Scientist: Which surface does the binder cover on this target, a type II toxin-antitoxin RelE/ParE family toxin from Comamonadaceae?

The target, possibly one domain, is: MSIRLLELAQTELDEAIAWYAKQAPGLGDAFLIEALKTLRLVEQFPQAWHPLTPQVRRCRLRRFPYSVVYT

The starting minibinder is: SNVIYARVTKMEYDPYAHAMTNEEELEELKLNIAYNKREFKKKRGTASKESLDMLQSRINFLERRAKKVKAKIAAGEPDGGDDDYYDDQ

The predicted pose of the binder on its target:
């Protein structure tokens, strides 16, 4: 299994990174690192998280109010 | 298909649209453990050995993380500070 962000999803991620980078030194990097780690967990265990709908699941980031939402 | 389509988003209607406390993390892990155990029970009589081994591996992963979070709560450790959380084997 491989994970992919479509163009709009990539734009959303880039915008969030930029926003956190403006809030404090290193915070944008910390957000990106945790987002990537969470994406890797989903790629490794795509069925571990309880479905929200029959087609959609969510894995929350611990340190940021964001989730990886995937199908 | 071997592709998962994902987005990283802040869901405004999500009651958990904040950084998780250790207690919230543990509760979410418990929900996902319960879900996977129900899946294992549903499939035990019909699924291949490989499929059941994959399910057991998911449960083991989640239970190890839950044990770590329980230990953090018992020790009074701060929320969100475990670097190896996502790579636990």
């Amino acid at each position: 299994m491989s994970i992919r962000l479509l163009e709009l999803a990539q734009t959303e991620l880039d915008e969030a990174i930029a926003w956190y980078a403006k809030q404090a030194p290193g915070l944008g990097d910390a957000f990106l690192i945790e987002a990537l780690k969470t994406l890797r967990l989903v790629e490794q265990f795509p069925q571990a998280w309880h479905p929200l709908t029959p087609q959609v699941r969510r894995c929350r980031l611990r340190r940021f109010p964001y989730s990886v939402v995937y199908t | 298909s071997n592709v998962i389509y994902a987005r990283v988003t802040k869901m405004e209607y999500d009651p958990y649209a904040h950084a998780m406390t250790n207690e919230e993390e543990l509760e979410e892990l418990k929900l996902n453990i319960a879900y996977n155990k129900r899946e294992f029970k549903k499939k035990r009589g019909t699924a291949s050995k490989e499929s059941l081994d994959m399910l057991q591996s998911r449960i083991n992963f989640l239970e190890r993380r839950a044990k770590k979070v329980k230990a953090k709560i018992a020790a009074g450790e701060p929320d969100g500070g475990d670097d190896d959380y996502y790579d636990d084997q």

Colleague: Its strand pairs with the target's first and last strands. Its helices and loops cover the target's Leu41 to Pro51 and the basic patch of Arg60, Arg62 and Arg63. All the complexes are computer models, so every outcome is a prediction, not a measurement.

Scientist: What does F61W do in the binder's second helix?

Colleague: Predicted binding is unchanged. Phe61 rests on the target's Leu41 and Phe45, and the larger tryptophan also reaches Trp49, without apparent benefit. The starting sequence remains the working design.

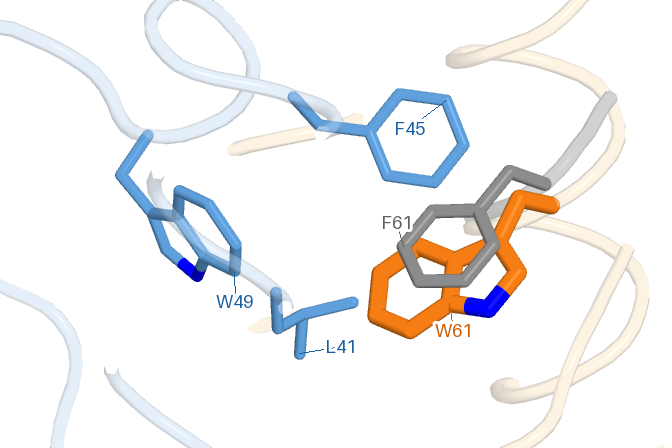
F61W beside target Leu41, Phe45 and Trp49, with the old side chain gray, the new one orange and target residues blue. These views use one predicted model apiece and draw its polar contacts as dashes; a bond that most other predictions lack is treated as absent in the text.

Scientist: And V8L, in the strand?

Colleague: That is predicted to be damaging. Val8 sits against the target's Leu13, Leu39 and Tyr66, while leucine trades Leu39 for Phe31. Both are hydrophobic, so valine's compact shape probably fits better.

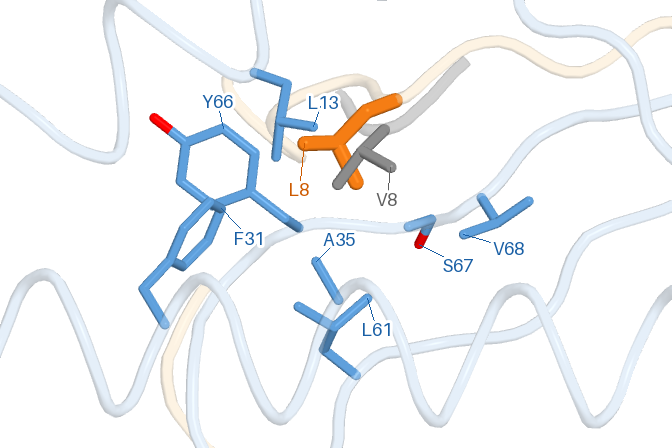
V8L among target Leu13, Phe31 and Tyr66.

Scientist: How about R58K, in the second helix?

Colleague: Predicted binding is sharply reduced. Arg58 hydrogen-bonds to the target's Gln47 and lies against it and Ala48. The lysine variant yields no reliable pose, so its contacts are unknown, but positive charge alone seems insufficient.

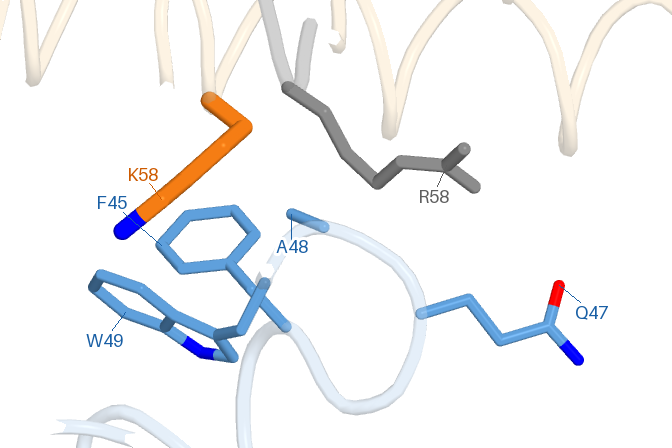
R58K near target Phe45, Gln47 and Ala48.

Scientist: What happens with D83W, in the tail?

Colleague: It is predicted to be tolerated. Asp83 only grazes the target's Lys37, whereas tryptophan lies against Arg63. That contact brings no evident gain, so Asp83 stays.

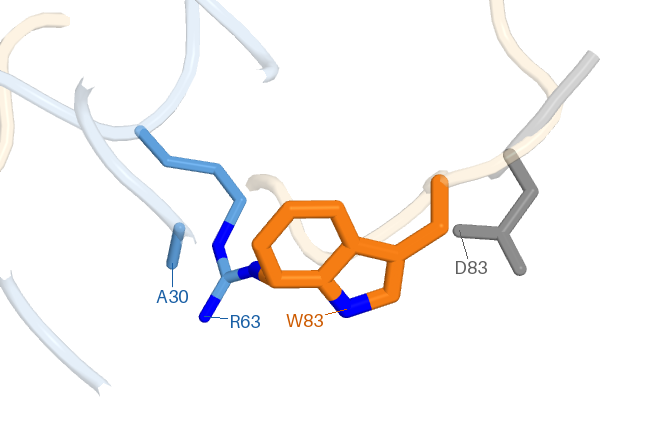
D83W with target Ala30 and Arg63.

Scientist: And N32D, in the first helix?

Colleague: Predicted binding is reduced. Asn32 touches the target's Trp49 and hydrogen-bonds to the backbone of His50. Aspartate keeps these and adds a bond to His50, so the contacts don't explain the loss. Partly burying a charge may be costly.

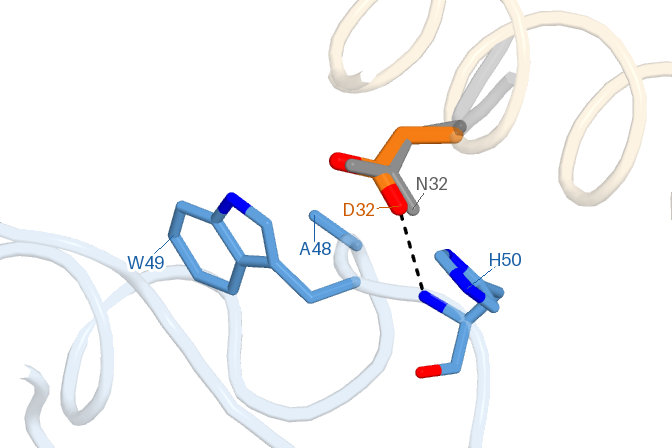
N32D beside target Ala48, Trp49 and His50.

Scientist: What about M20D, in the loop before that helix?

Colleague: The replacement is predicted to be damaging. Met20 lies along the target's Arg60 and Arg62 and makes a backbone hydrogen bond with Arg62. Aspartate forms salt bridges to both, but these apparently cannot make up for losing the packing and backbone bond.

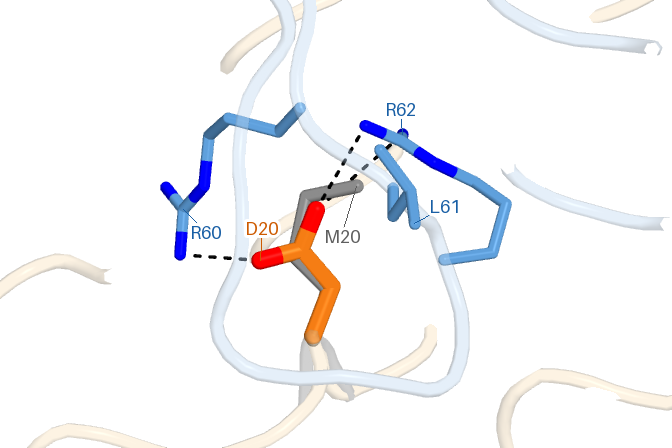
M20D with target Arg60, Leu61 and Arg62.

Scientist: How does T9A fare in the strand?

Colleague: Predicted binding is unchanged. Alanine loses threonine's contact with the target's Val69 but keeps the backbone bond to Ser67, which suggests that strand pairing matters more than this side chain.

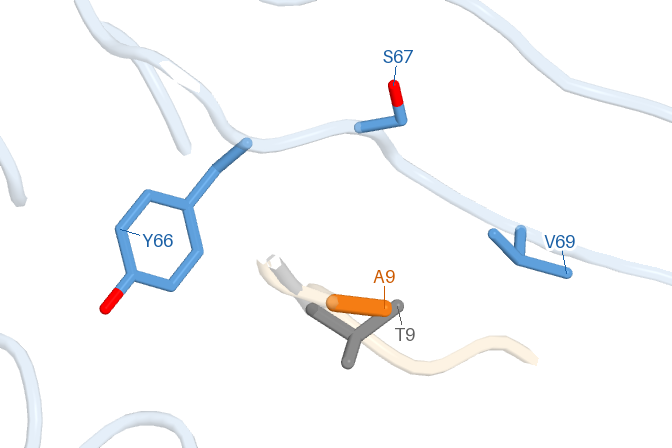
T9A beside target Tyr66, Ser67 and Val69.

Scientist: And M20L?

Colleague: Leucine is predicted to be tolerated. It gives up methionine's packing on the target's Arg62, but retains the backbone bond and still rests on Arg60. Unlike aspartate, a nonpolar side chain seems to hold the loop against the arginine's hydrocarbon stem.

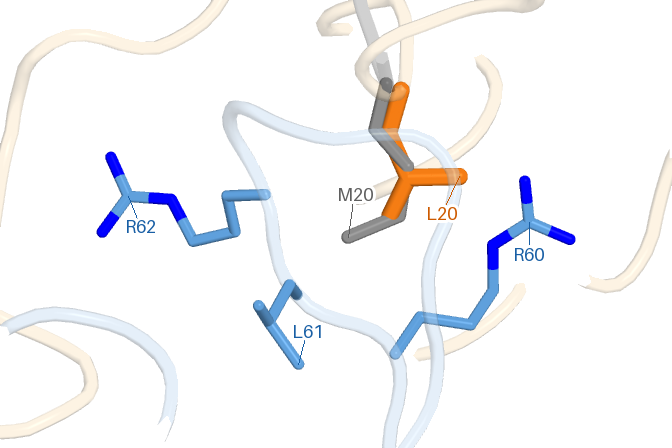
M20L with target Arg60, Leu61 and Arg62.

Scientist: What does I4W do, early in the strand?

Colleague: It leaves predicted binding unchanged. Ile4 contacts the target's Met1, Ile3, Pro46 and Tyr70. Tryptophan exchanges Met1 for Arg57 and Thr71 and preserves the backbone bonds to Ser2 and Arg4, so there appears to be room for bulk.

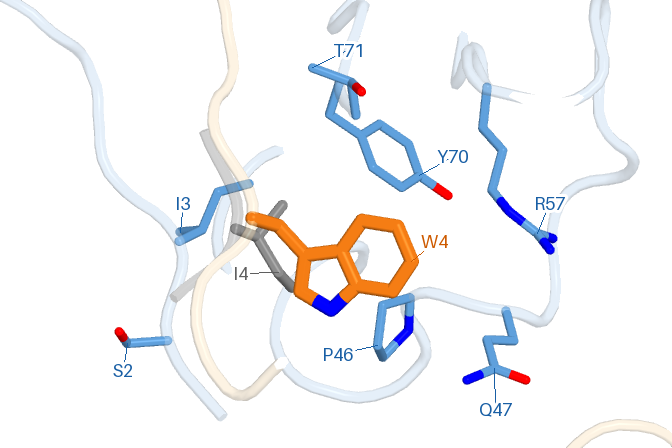
I4W among target Ile3, Pro46, Arg57, Tyr70 and Thr71.

Scientist: And next door, Y5D?

Colleague: That is predicted to be tolerated. Tyrosine's packing on the target's Arg4 and Leu6 gives way to a salt bridge with Arg4, while the backbone bond to Thr71 persists. It looks like an even trade.

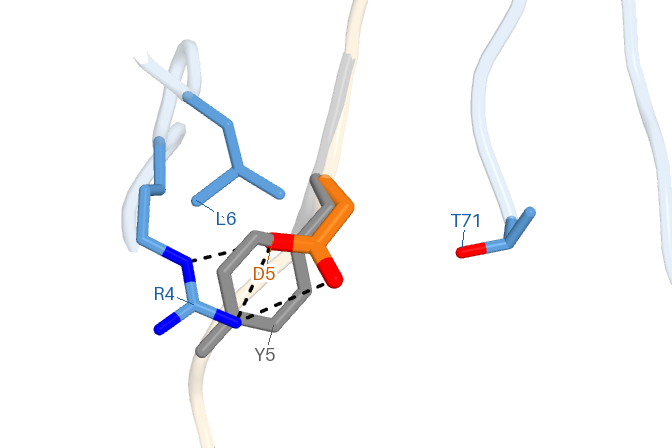
Y5D with target Arg4, Leu6 and Thr71.

Scientist: What about F61Y?

Colleague: Predicted binding is unchanged. Tyrosine covers the target's Leu41 and Phe45 as phenylalanine does, and its hydroxyl finds no target partner. These aromatic rings seem interchangeable here, and the working design is still the starting sequence.

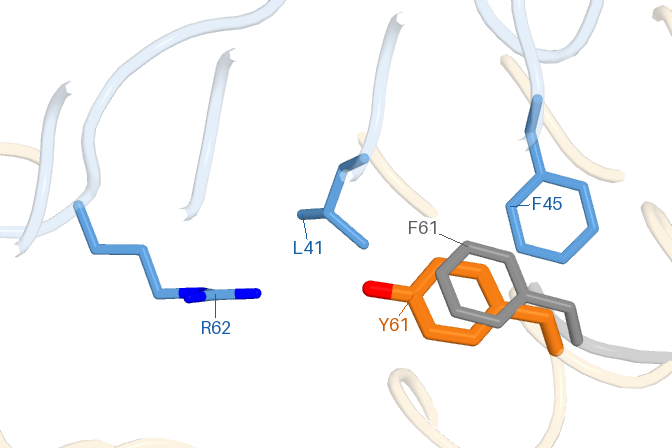
F61Y with target Leu41, Phe45 and Arg62.

Scientist: How does A6Y turn out, in the strand?

Colleague: It is predicted to be damaging. Ala6 touches the target's Ile3 and pairs with the backbone of Arg4. With tyrosine the pose shifts, and the ring settles on Met1, Pro46 and Tyr70, the site of the binder's Ile4. The binder's Asn2 and Ile4 lose backbone bonds, suggesting that the bulk pushes the strand out of register.

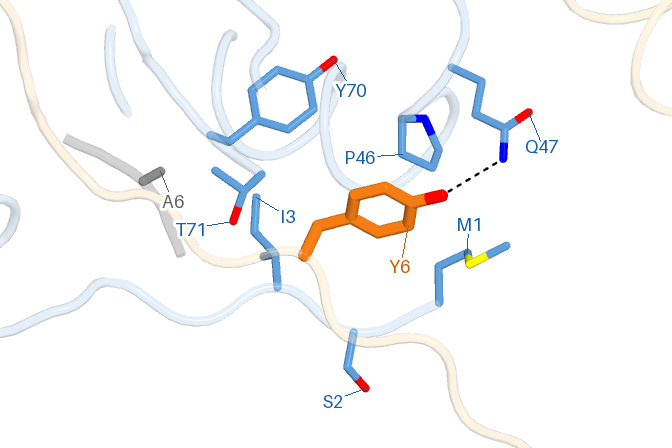
A6Y near target Met1, Ile3, Pro46 and Tyr70, with the old binder laid onto the new pose.

Scientist: And D88F, near the tail's end?

Colleague: Predicted binding is improved. Asp88 has no lasting contact with the target, whereas phenylalanine settles against Arg40, Leu41, Gln44 and Phe45. Covering this partly hydrophobic patch plausibly anchors the tail. This variant becomes the working design.

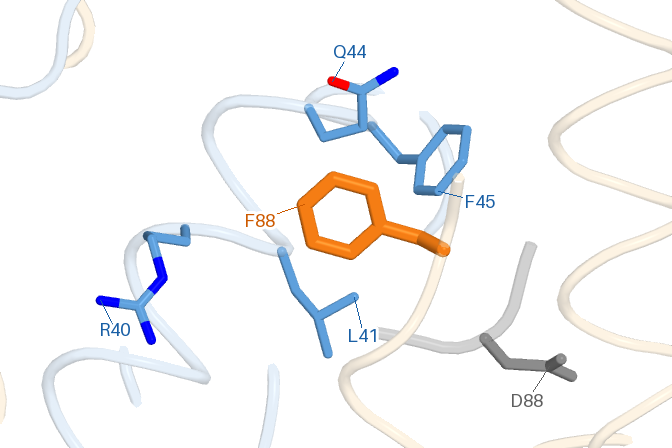
D88F against target Arg40, Leu41, Gln44 and Phe45.

Scientist: What does R58Q do on that background?

Colleague: It is predicted to be advantageous. Here Arg58 lies against the target's Phe45, Gln47 and Ala48. Glutamine keeps those contacts and adds a hydrogen bond to the backbone of Gln47. Given the lysine result, hydrogen-bond geometry probably matters more than charge. Gln58 joins Phe88 in the working design.

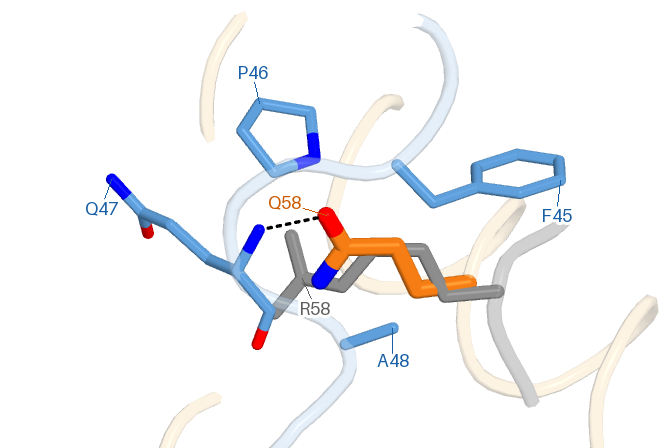
R58Q beside target Phe45, Gln47 and Ala48.

Scientist: How about E28Y, in the first helix?

Colleague: Predicted binding is reduced. Glu28 forms a salt bridge with the target's Arg60. Tyrosine instead leans on that arginine and hydrogen-bonds to its backbone, apparently a poor substitute for the charge pairing, so Glu28 stays.

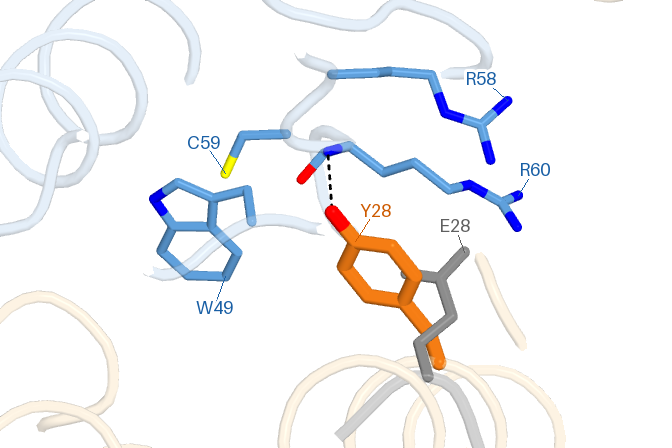
E28Y near target Trp49, Arg58 and Arg60.

Scientist: And K72M, in the second helix?

Colleague: The replacement is predicted to be tolerated. Lys72 sits near the target's Arg62, another positive charge. Methionine removes that pairing but makes no stable target contact, so any repulsion is probably minor. Lys72 is retained.

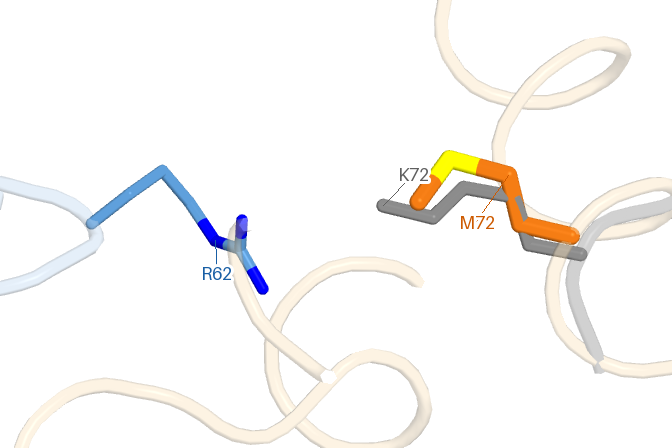
K72M with target Arg62.

Scientist: What about P15G, in the loop after the strand?

Colleague: Predicted binding is unchanged. Neither proline nor glycine touches the target consistently, and the added flexibility seems to matter little. Pro15 stays.

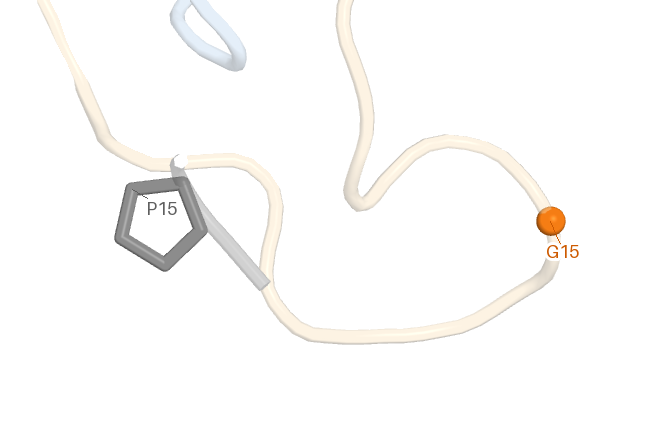
P15G with the old binder laid onto the new pose and no target residue close enough to draw.

Scientist: Which design comes out best overall?

Colleague: The one carrying D88F and R58Q. Its predicted binding is greatly improved over the start, and its interface is modelled with confidence.

Its sequence is: SNVIYARVTKMEYDPYAHAMTNEEELEELKLNIAYNKREFKKKRGTASKESLDMLQSQINFLERRAKKVKAKIAAGEPDGGDDDYYDFQ

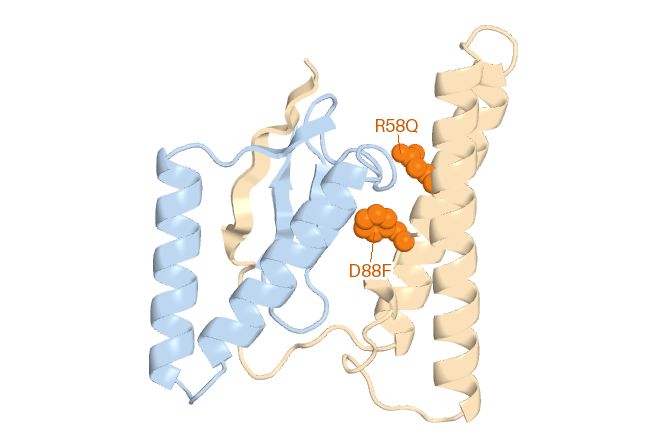
The final complex, with the target pale blue, the binder pale orange and the changed side chains as orange spheres.

Scientist: So what does this target want from a binder?

Colleague: The predictions favor a strand paired in register with the target's, with a small residue at binder position 6 and valine at 8. Positions 4, 5 and 9 are more forgiving. Around the target's Leu41 and Phase45 patch, they favor aromatic rings at binder positions 61 and 88, with glutamine at 58 bonding to the backbone of Gln47. The target's Arg60 suits a nonpolar side chain at binder position 20 and glutamate at 28, while Trp49 and His50 suit neutral asparagine at 32.

They argue against tyrosine at binder positions 6 and 28, leucine at 8, aspartate at 20 and 32, and especially lysine at 58. Extra contacts or salt bridges do not guarantee better predicted binding, particularly when they cost a backbone hydrogen bond.